# Nanobody design against Roseimicrobium thioredoxin

Target, thioredoxin from Roseimicrobium: MITITDANFEAEVSDSSLPVIVDVWGDHCGSCRAMEPVLKQIATEREGQLKLCKLNLYDAPATGLRFNIRALPTFLFFKEGELVGRHSGTISKDGLLRVGGLL

Starting nanobody, numbered sequentially along the chain: QVQLVESGGGLVQAGGSLRLSCAASGFTSSVYIMRWYRQAPGKEREWVAAISSKKHYTYYADSVKGRFTISRDNAKNTVYLQMNSLKPEDTAVYYCNVMQLGYGDGLEEYWGQGTQVTVSA

The two are predicted to dock like this:
Amino acid sequence: MITITDANFEAEVSDSSLPVIVDVWGDHCGSCRAMEPVLKQIATEREGQLKLCKLNLYDAPATGLRFNIRALPTFLFFKEGELVGRHSGTISKDGLLRVGGLL
Amino acid sequence: QVQLVESGGGLVQAGGSLRLSCAASGFTSSVYIMRWYRQAPGKEREWVAAISSKKHYTYYADSVKGRFTISRDNAKNTVYLQMNSLKPEDTAVYYCNVMQLGYGDGLEEYWGQGTQVTVSA
Repeated sequence: MITITDANFEAEVSDSSLPVIVDVWGDHCGSCRAMEPVLKQIATEREGQLKLCKLNLYDAPATGLRFNIRALPTFLFFKEGELVGRHSGTISKDGLLRVGGLL
Repeated sequence: QVQLVESGGGLVQAGGSLRLSCAASGFTSSVYIMRWYRQAPGKEREWVAAISSKKHYTYYADSVKGRFTISRDNAKNTVYLQMNSLKPEDTAVYYCNVMQLGYGDGLEEYWGQGTQVTVSA
């Protein structure tokens, strides 16, 4: 999984040729930690088919404002640089992929 | 609960400077984002600057970049906004804001009461 910040968001997300899932997380977030196994499973199963990125909200205040992040974790889904879906909170692997139109 | 007290507002001539302070207390997390917003008469509240508690990353709205500097004193839990080269367009009530992770992993926002900045021509 790729770590992103305000500095590299455009290069890693907006300019990506693959669909992108951005995991917006933060320190001391139990629900964020609970989603790690789900994300690792997706990364393994979908290698080369999608890009998984992690963005720590506290290291990316501009991106947090841009997407109006109000809960952790928040998952943002991008295709060709366009936001096409979002979900906040825990969710199953298939549920997460369905939100992004990736099933 | 987080409490925020702004100070340092006042009347200043164009081209002048002011330093705003926001004293914060009651944090339940060591990781949070402190921000400055402003609201001019008849306009919507707009974001001005932000600083994170963890790595002290700073970010600014384009309208203030290069003129305003946000900084933080960790020992006092106080955030400052140094405002230089002030313009009449900077006239507004300035609000301090904190966002932190609350119980149950929801984000919580807290606002101060605001401090008036008036920049005369």

All structures and binding effects here were predicted by computation, and none was measured.

## The surface around target Leu57 and Tyr58

The first design changed the binder's valine 31 to threonine, serine 52 to valine and methionine 99 to phenylalanine. According to the prediction, these edits made it worse at holding the target. Val31 had rested against target Tyr58, Ser52 had grazed the same residue, and Met99 had met target Leu57. The new complex could not be modelled reliably and no single edit could be blamed, so the starting nanobody remained the parent sequence.

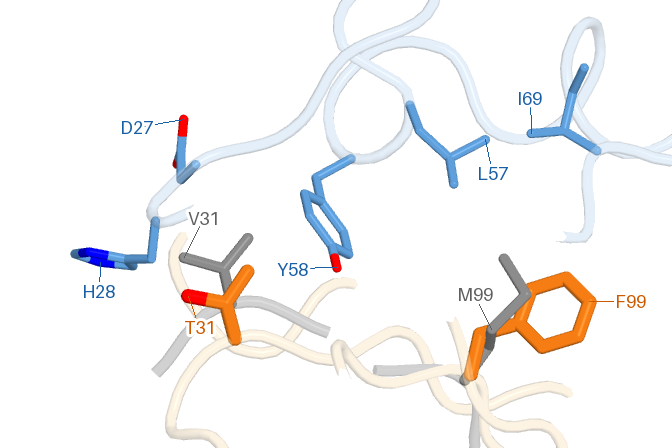
Valine 31 to threonine and methionine 99 to phenylalanine near target Leu57 and Tyr58, with old side chains gray, new ones orange and target residues blue. Only one of the repeated predictions is pictured each time, with dashes for its possible hydrogen bonds; the discussion ignores those that don't recur across predictions.

Changing isoleucine 33 to valine, tyrosine 59 to glutamate and leucine 107 to alanine was a step backward in predicted binding. Ile33 had covered target Leu57, Tyr58 and Pro61, and Leu107 had lain against target Leu57 and the loop from Ile69 to Leu72. Binder Tyr59 had no lasting contact. Shortening two hydrophobic side chains may have cost packing, but the edits came together and gave no dependable structure.

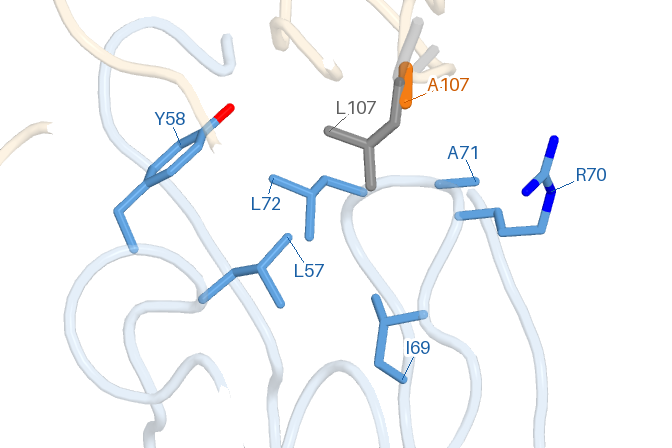
Leucine 107 to alanine, with target Leu57 and Ile69 through Leu72.

## The CDR1 and CDR2 rim

For the serine 30 to glycine variant, predicted affinity held about steady. Ser30 in CDR1 had only brushed target His28, and glycine made no consistent contact, suggesting that the hydroxyl contributed little. The edit was not carried forward.

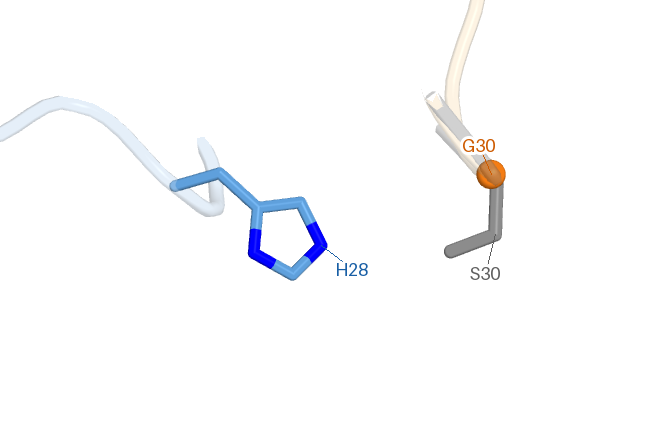
Serine 30 to glycine beside target His28.

Histidine 56 to glycine in CDR2 was expected to leave affinity essentially intact. Neither residue kept a contact with the target, which probably explained why the ring was dispensable. The parent sequence stayed the same.

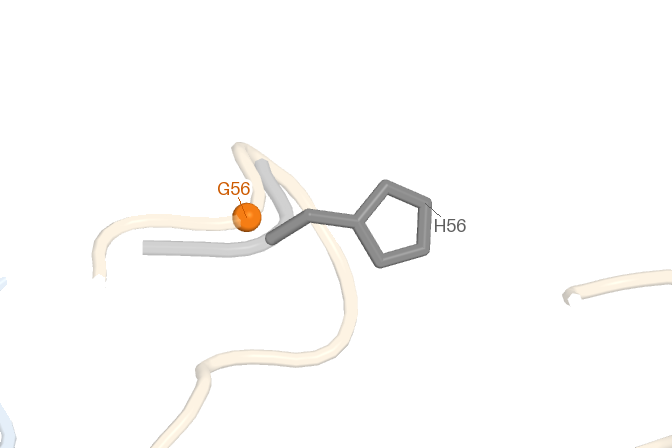
Histidine 56 to glycine, with no target residue near enough to be drawn.

According to the prediction, tyrosine 57 to arginine made the binder no better or worse at holding the target. Tyr57 had leaned on target Asp59, and arginine formed a salt bridge with it instead. Charge pairs often gain little at a protein surface, where water competes for both partners, and that may have applied here. Tyrosine was retained.

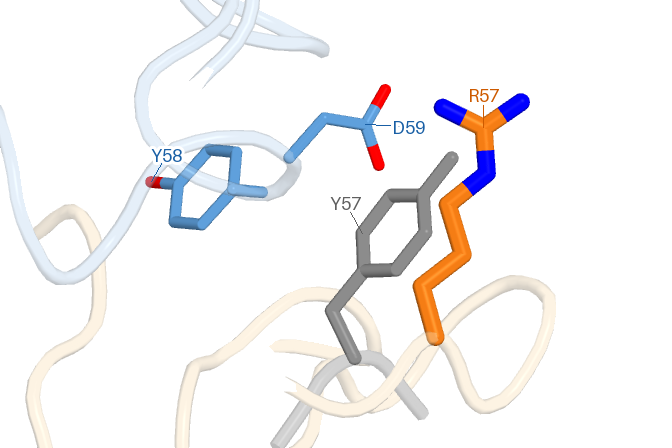
Tyrosine 57 to arginine, with target Tyr58 and Asp59.

## Contacts near target Cys29, Tyr58 and Asp59

In terms of predicted binding, leucine 101 to tyrosine was a step backward from the parent sequence. Leu101 in CDR3 had nestled against target Cys29 and Leu72, with its backbone hydrogen-bonded to target Tyr58. Tyrosine may have been too long for this space, although the modelled complex was too uncertain to show a clash. The edit was dropped.

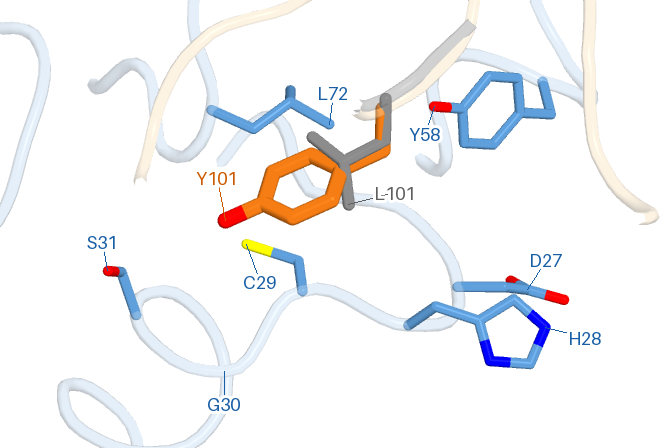
Leucine 101 to tyrosine, with target Cys29, Tyr58 and Leu72.

For the variant combining isoleucine 33 to tyrosine, glutamine 100 to tyrosine and leucine 101 to isoleucine, predicted affinity declined. The edits altered Ile33's hydrophobic contact with the target's Leu57–Pro61 stretch, Gln100's glancing contact with target Tyr58, and Leu101's fit against target Cys29 and Leu72. Added bulk or altered branching could have been responsible, but no reliable binding geometry emerged. None of the edits was kept.

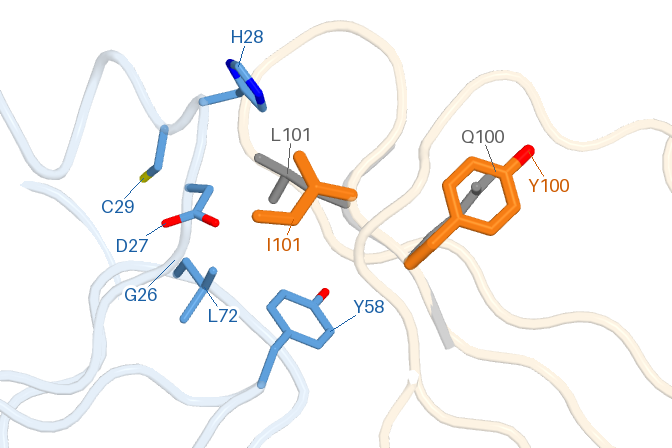
Leucine 101 to isoleucine and glutamine 100 to tyrosine, with target Cys29, Tyr58 and Leu72.

Leucine 101 to histidine was expected to leave affinity roughly unchanged. Histidine kept the contact with target Cys29 and the backbone hydrogen bond to target Tyr58, and traded the target's Leu72 for a hydrogen bond to its His28 backbone. Elsewhere, binder Tyr59 gained a hydrogen bond to target Asp6, while binder Asp105 lost its contact with Cys29. Gains and losses apparently balanced, and this ring, smaller than tyrosine's, seemed to fit. Leucine stayed.

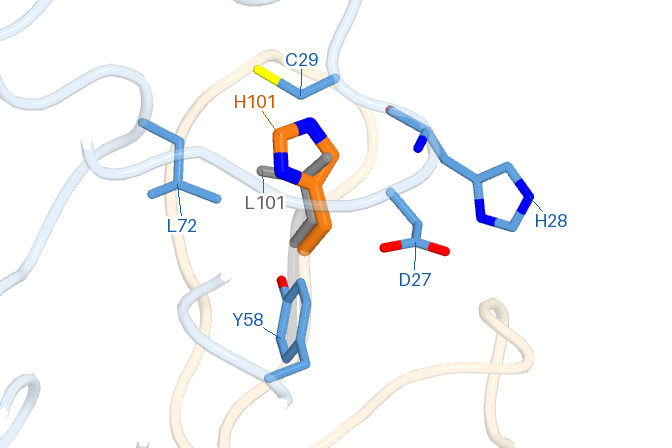
Leucine 101 to histidine, with target His28, Cys29, Tyr58 and Leu72.

According to the prediction, serine 52 to phenylalanine made the binder much worse at holding the target. The small CDR2 serine had sat just within reach of target Tyr58, and with phenylalanine the binder could not be placed with confidence. The likely reading was that a large ring had no room there, and serine was retained.

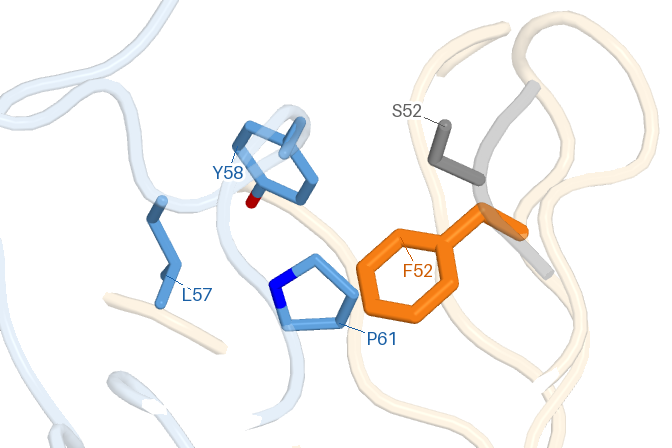
Serine 52 to phenylalanine, with target Leu57, Tyr58 and Pro61.

Tyrosine 57 to phenylalanine was neither a gain nor a loss in predicted binding. Phenylalanine lay against target Asp59 as tyrosine had, so the hydroxyl appeared unimportant. The parent sequence was again unchanged.

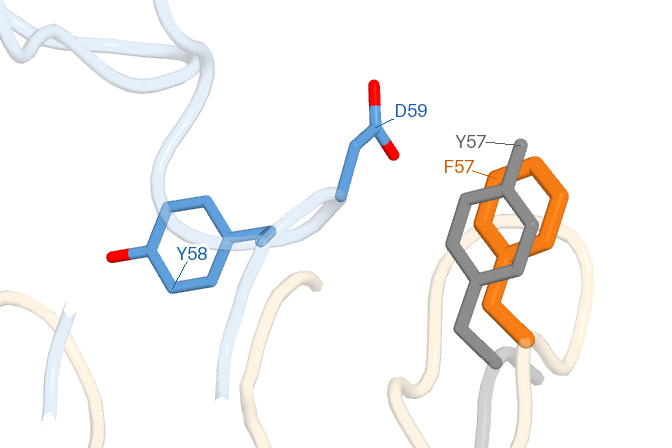
Tyrosine 57 to phenylalanine, with target Tyr58 and Asp59.

## The target's Ile69–Leu72 loop and Tyr58 helix

For the variant with serine 29 to arginine, tyrosine 57 to valine and leucine 107 to methionine, predicted affinity improved. Arg29 only skimmed target His28, as serine had. Val57 kept the contact with target Asp59 and added target Pro61, a suitable partner for a small hydrophobic group. Met107 retained the target's Leu57, Arg70 and Leu72 and the backbone hydrogen bond with Arg70, but gave up Ile69 and Ala71.

Elsewhere, binder Lys54 settled against target Tyr58, binder Met99 lost target Leu57, and binder Asp105 lost its contacts with target Cys29 and the target's Ser31 backbone. This design alone could not show which edit helped. All three were carried forward in the new parent sequence.

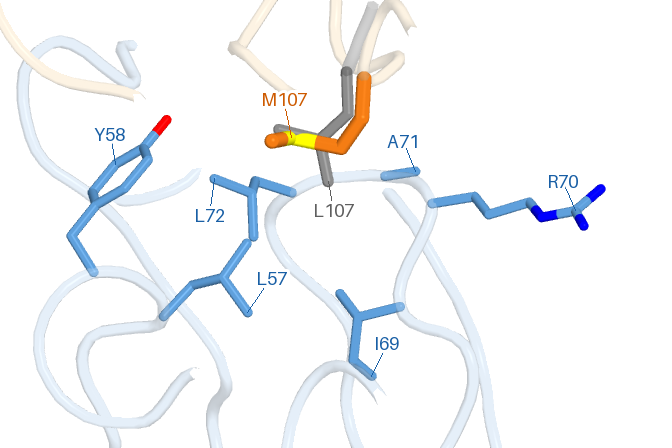
Leucine 107 to methionine, with target Leu57 and Ile69 through Leu72.

Serine 52 to valine, lysine 54 to arginine and glutamine 100 to threonine were together expected to lower affinity sharply. In this parent sequence, Ser52 hydrogen-bonded to the backbone of target Tyr58, Lys54 formed salt bridges with target Asp27 and Asp59, and Gln100 lightly met Tyr58. Valine could not supply serine's side-chain hydrogen bond, a plausible cause, but the edits were not separated and the structure was unreliable. All were discarded.

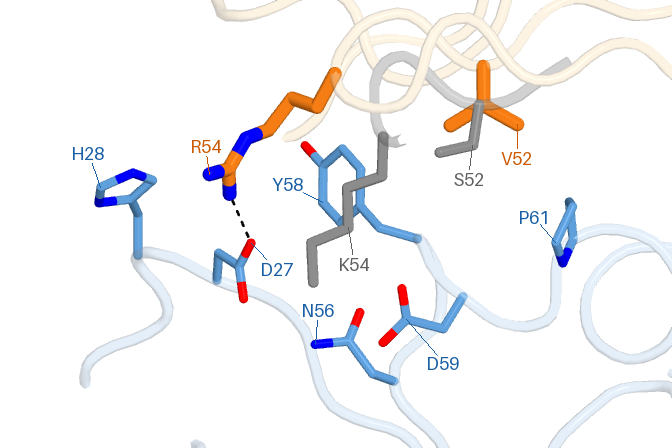
Lysine 54 to arginine and serine 52 to valine, with target Asp27, Tyr58 and Asp59.

According to the prediction, glycine 106 to isoleucine made the binder better at holding the target. Like glycine, isoleucine made only marginal contact with target Arg70 and Ala71. Neighboring binder Asp105, however, regained its contact with target Cys29 and its hydrogen bond to the target's Ser31 backbone. A branched residue restricts the chain more than glycine does, so it may have steadied CDR3. This design became the parent sequence.

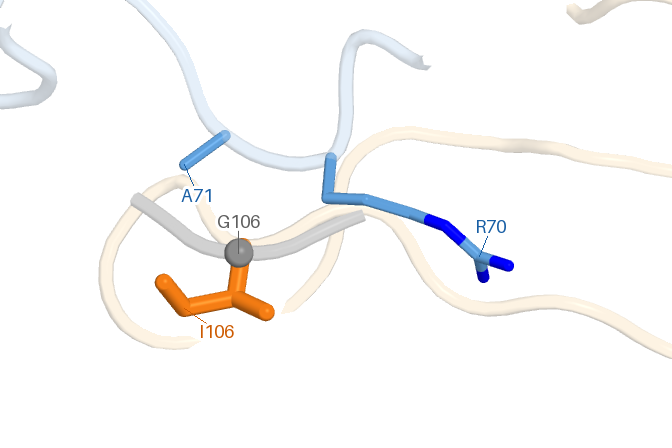
Glycine 106 to isoleucine, with target Arg70 and Ala71.

## CDR1 and CDR3 around target His28 and Leu57

In terms of predicted binding, serine 30 to phenylalanine was a step backward. Serine's faint contact with target His28 disappeared, and the ring found no steady partner. Glycine had earlier lost that contact without penalty, so the contacts did not explain the decline. Serine was kept.

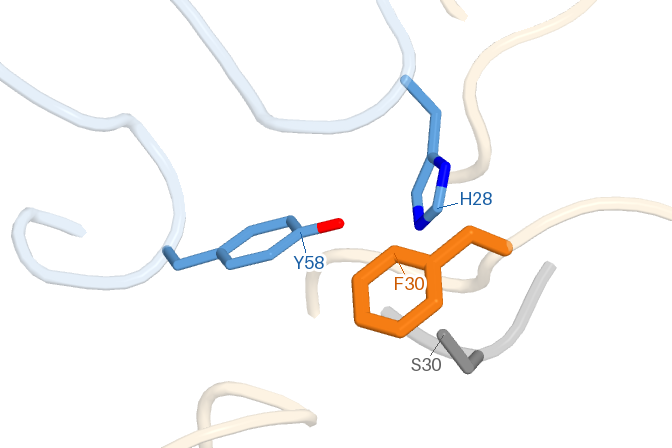
Serine 30 to phenylalanine, with target His28 and Tyr58.

For the methionine 99 to phenylalanine variant, predicted affinity improved. Met99 had only grazed target Ile69, whereas the ring lightly reached target Leu57 and Tyr58 as well, perhaps filling space beside this hydrophobic patch. Binder Val31 gained contact with target Asp27, and binder Lys54 slipped off Tyr58. The same edit had appeared in the first design, whose decline may therefore have reflected its other edits or its different parent sequence. Phe99 was carried forward.

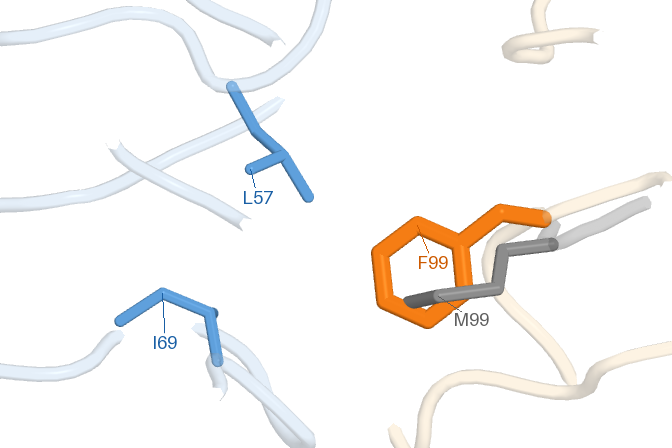
Methionine 99 to phenylalanine, with target Leu57 and Ile69.

Aspartate 105 to histidine was expected to lower affinity. Asp105 had touched target Cys29 and hydrogen-bonded to both the side chain and backbone of target Ser31. Histidine kept only the backbone hydrogen bond with target Leu72, and binder Ile33 also lost target Leu57. A compact carboxylate suits the start of a helix, where Ser31 sat, and histidine apparently could not replace it. Aspartate stayed.

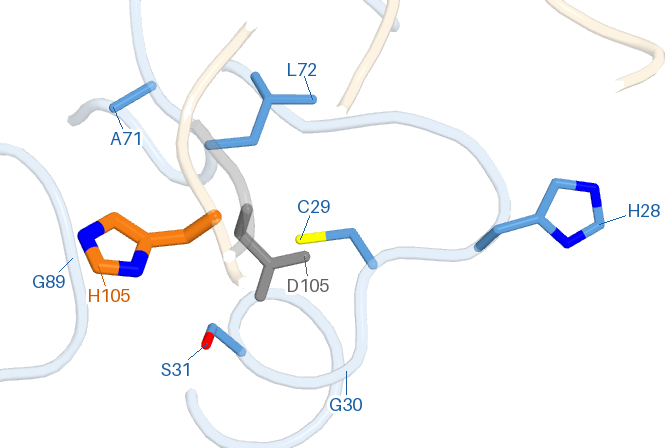
Aspartate 105 to histidine, with target Cys29, Gly30, Ser31 and Leu72.

According to the prediction, returning methionine 107 to leucine made the binder much worse at holding the target. Leucine kept methionine's contacts, including the backbone hydrogen bond with target Arg70, and regained target Ile69 and Ala71, so lost contacts could not account for the result. Flexible, unbranched methionine may have fitted better alongside binder Phe99 and Ile106. Met107 was retained, having mattered at least in this parent sequence.

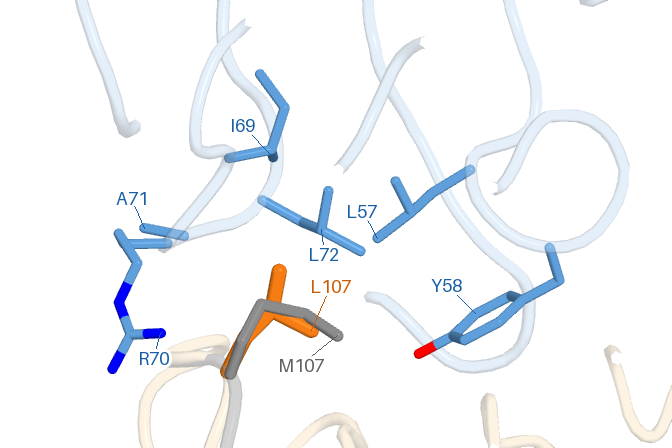
Methionine 107 to leucine, with target Leu57 and Ile69 through Leu72.

## The whole interface

The best design carried serine 29 to arginine, tyrosine 57 to valine, methionine 99 to phenylalanine, glycine 106 to isoleucine and leucine 107 to methionine. It was predicted to bind far better than the starting nanobody, with a confidently modelled interface.

Final sequence: QVQLVESGGGLVQAGGSLRLSCAASGFTRSVYIMRWYRQAPGKEREWVAAISSKKHVTYYADSVKGRFTISRDNAKNTVYLQMNSLKPEDTAVYYCNVFQLGYGDIMEEYWGQGTQVTVSA

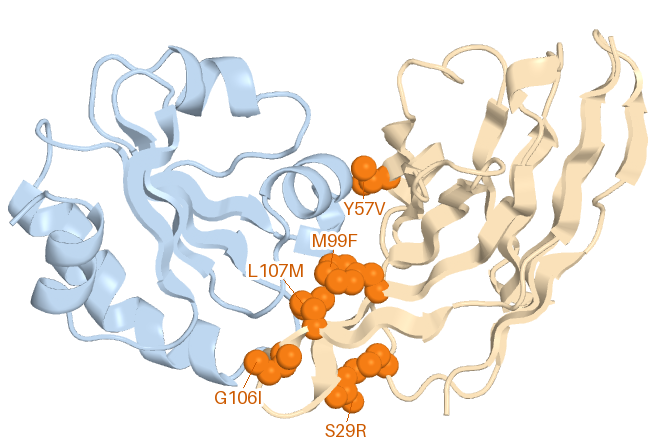
The final complex, with the target pale blue, the binder pale orange and side chains that differ from the start shown as orange spheres.

The predictions favored hydrophobic cover for the target's Leu57, Tyr58, Pro61 and Leu72, supplied by binder Val31, Ile33, Leu101 and Met107, with framework Trp47 against target Leu65. In CDR3 they favored an aromatic ring at 99 and isoleucine over glycine at 106, although both touched the target only lightly. Flexible methionine was preferred at 107 once those were present, and 101 accepted a medium-sized leucine or histidine.

The favored polar contacts came from a small hydroxyl at binder position 52 for the target's Tyr58 backbone and aspartate at 105 for target Ser31. Binder Lys54 and Lys55 paired with target Asp27 and Asp59, respectively, though neither was tested alone. Binder positions 56 and 57 were tolerant, and the separate effects of binder Arg29 and Val57 remained unknown.

The predictions argued against phenylalanine at binder positions 30 and 52, tyrosine at 101, histidine at 105, and leucine at 107 in the final CDR3. Valine at 52 and alanine at 107 were suspect, but had appeared only alongside other edits.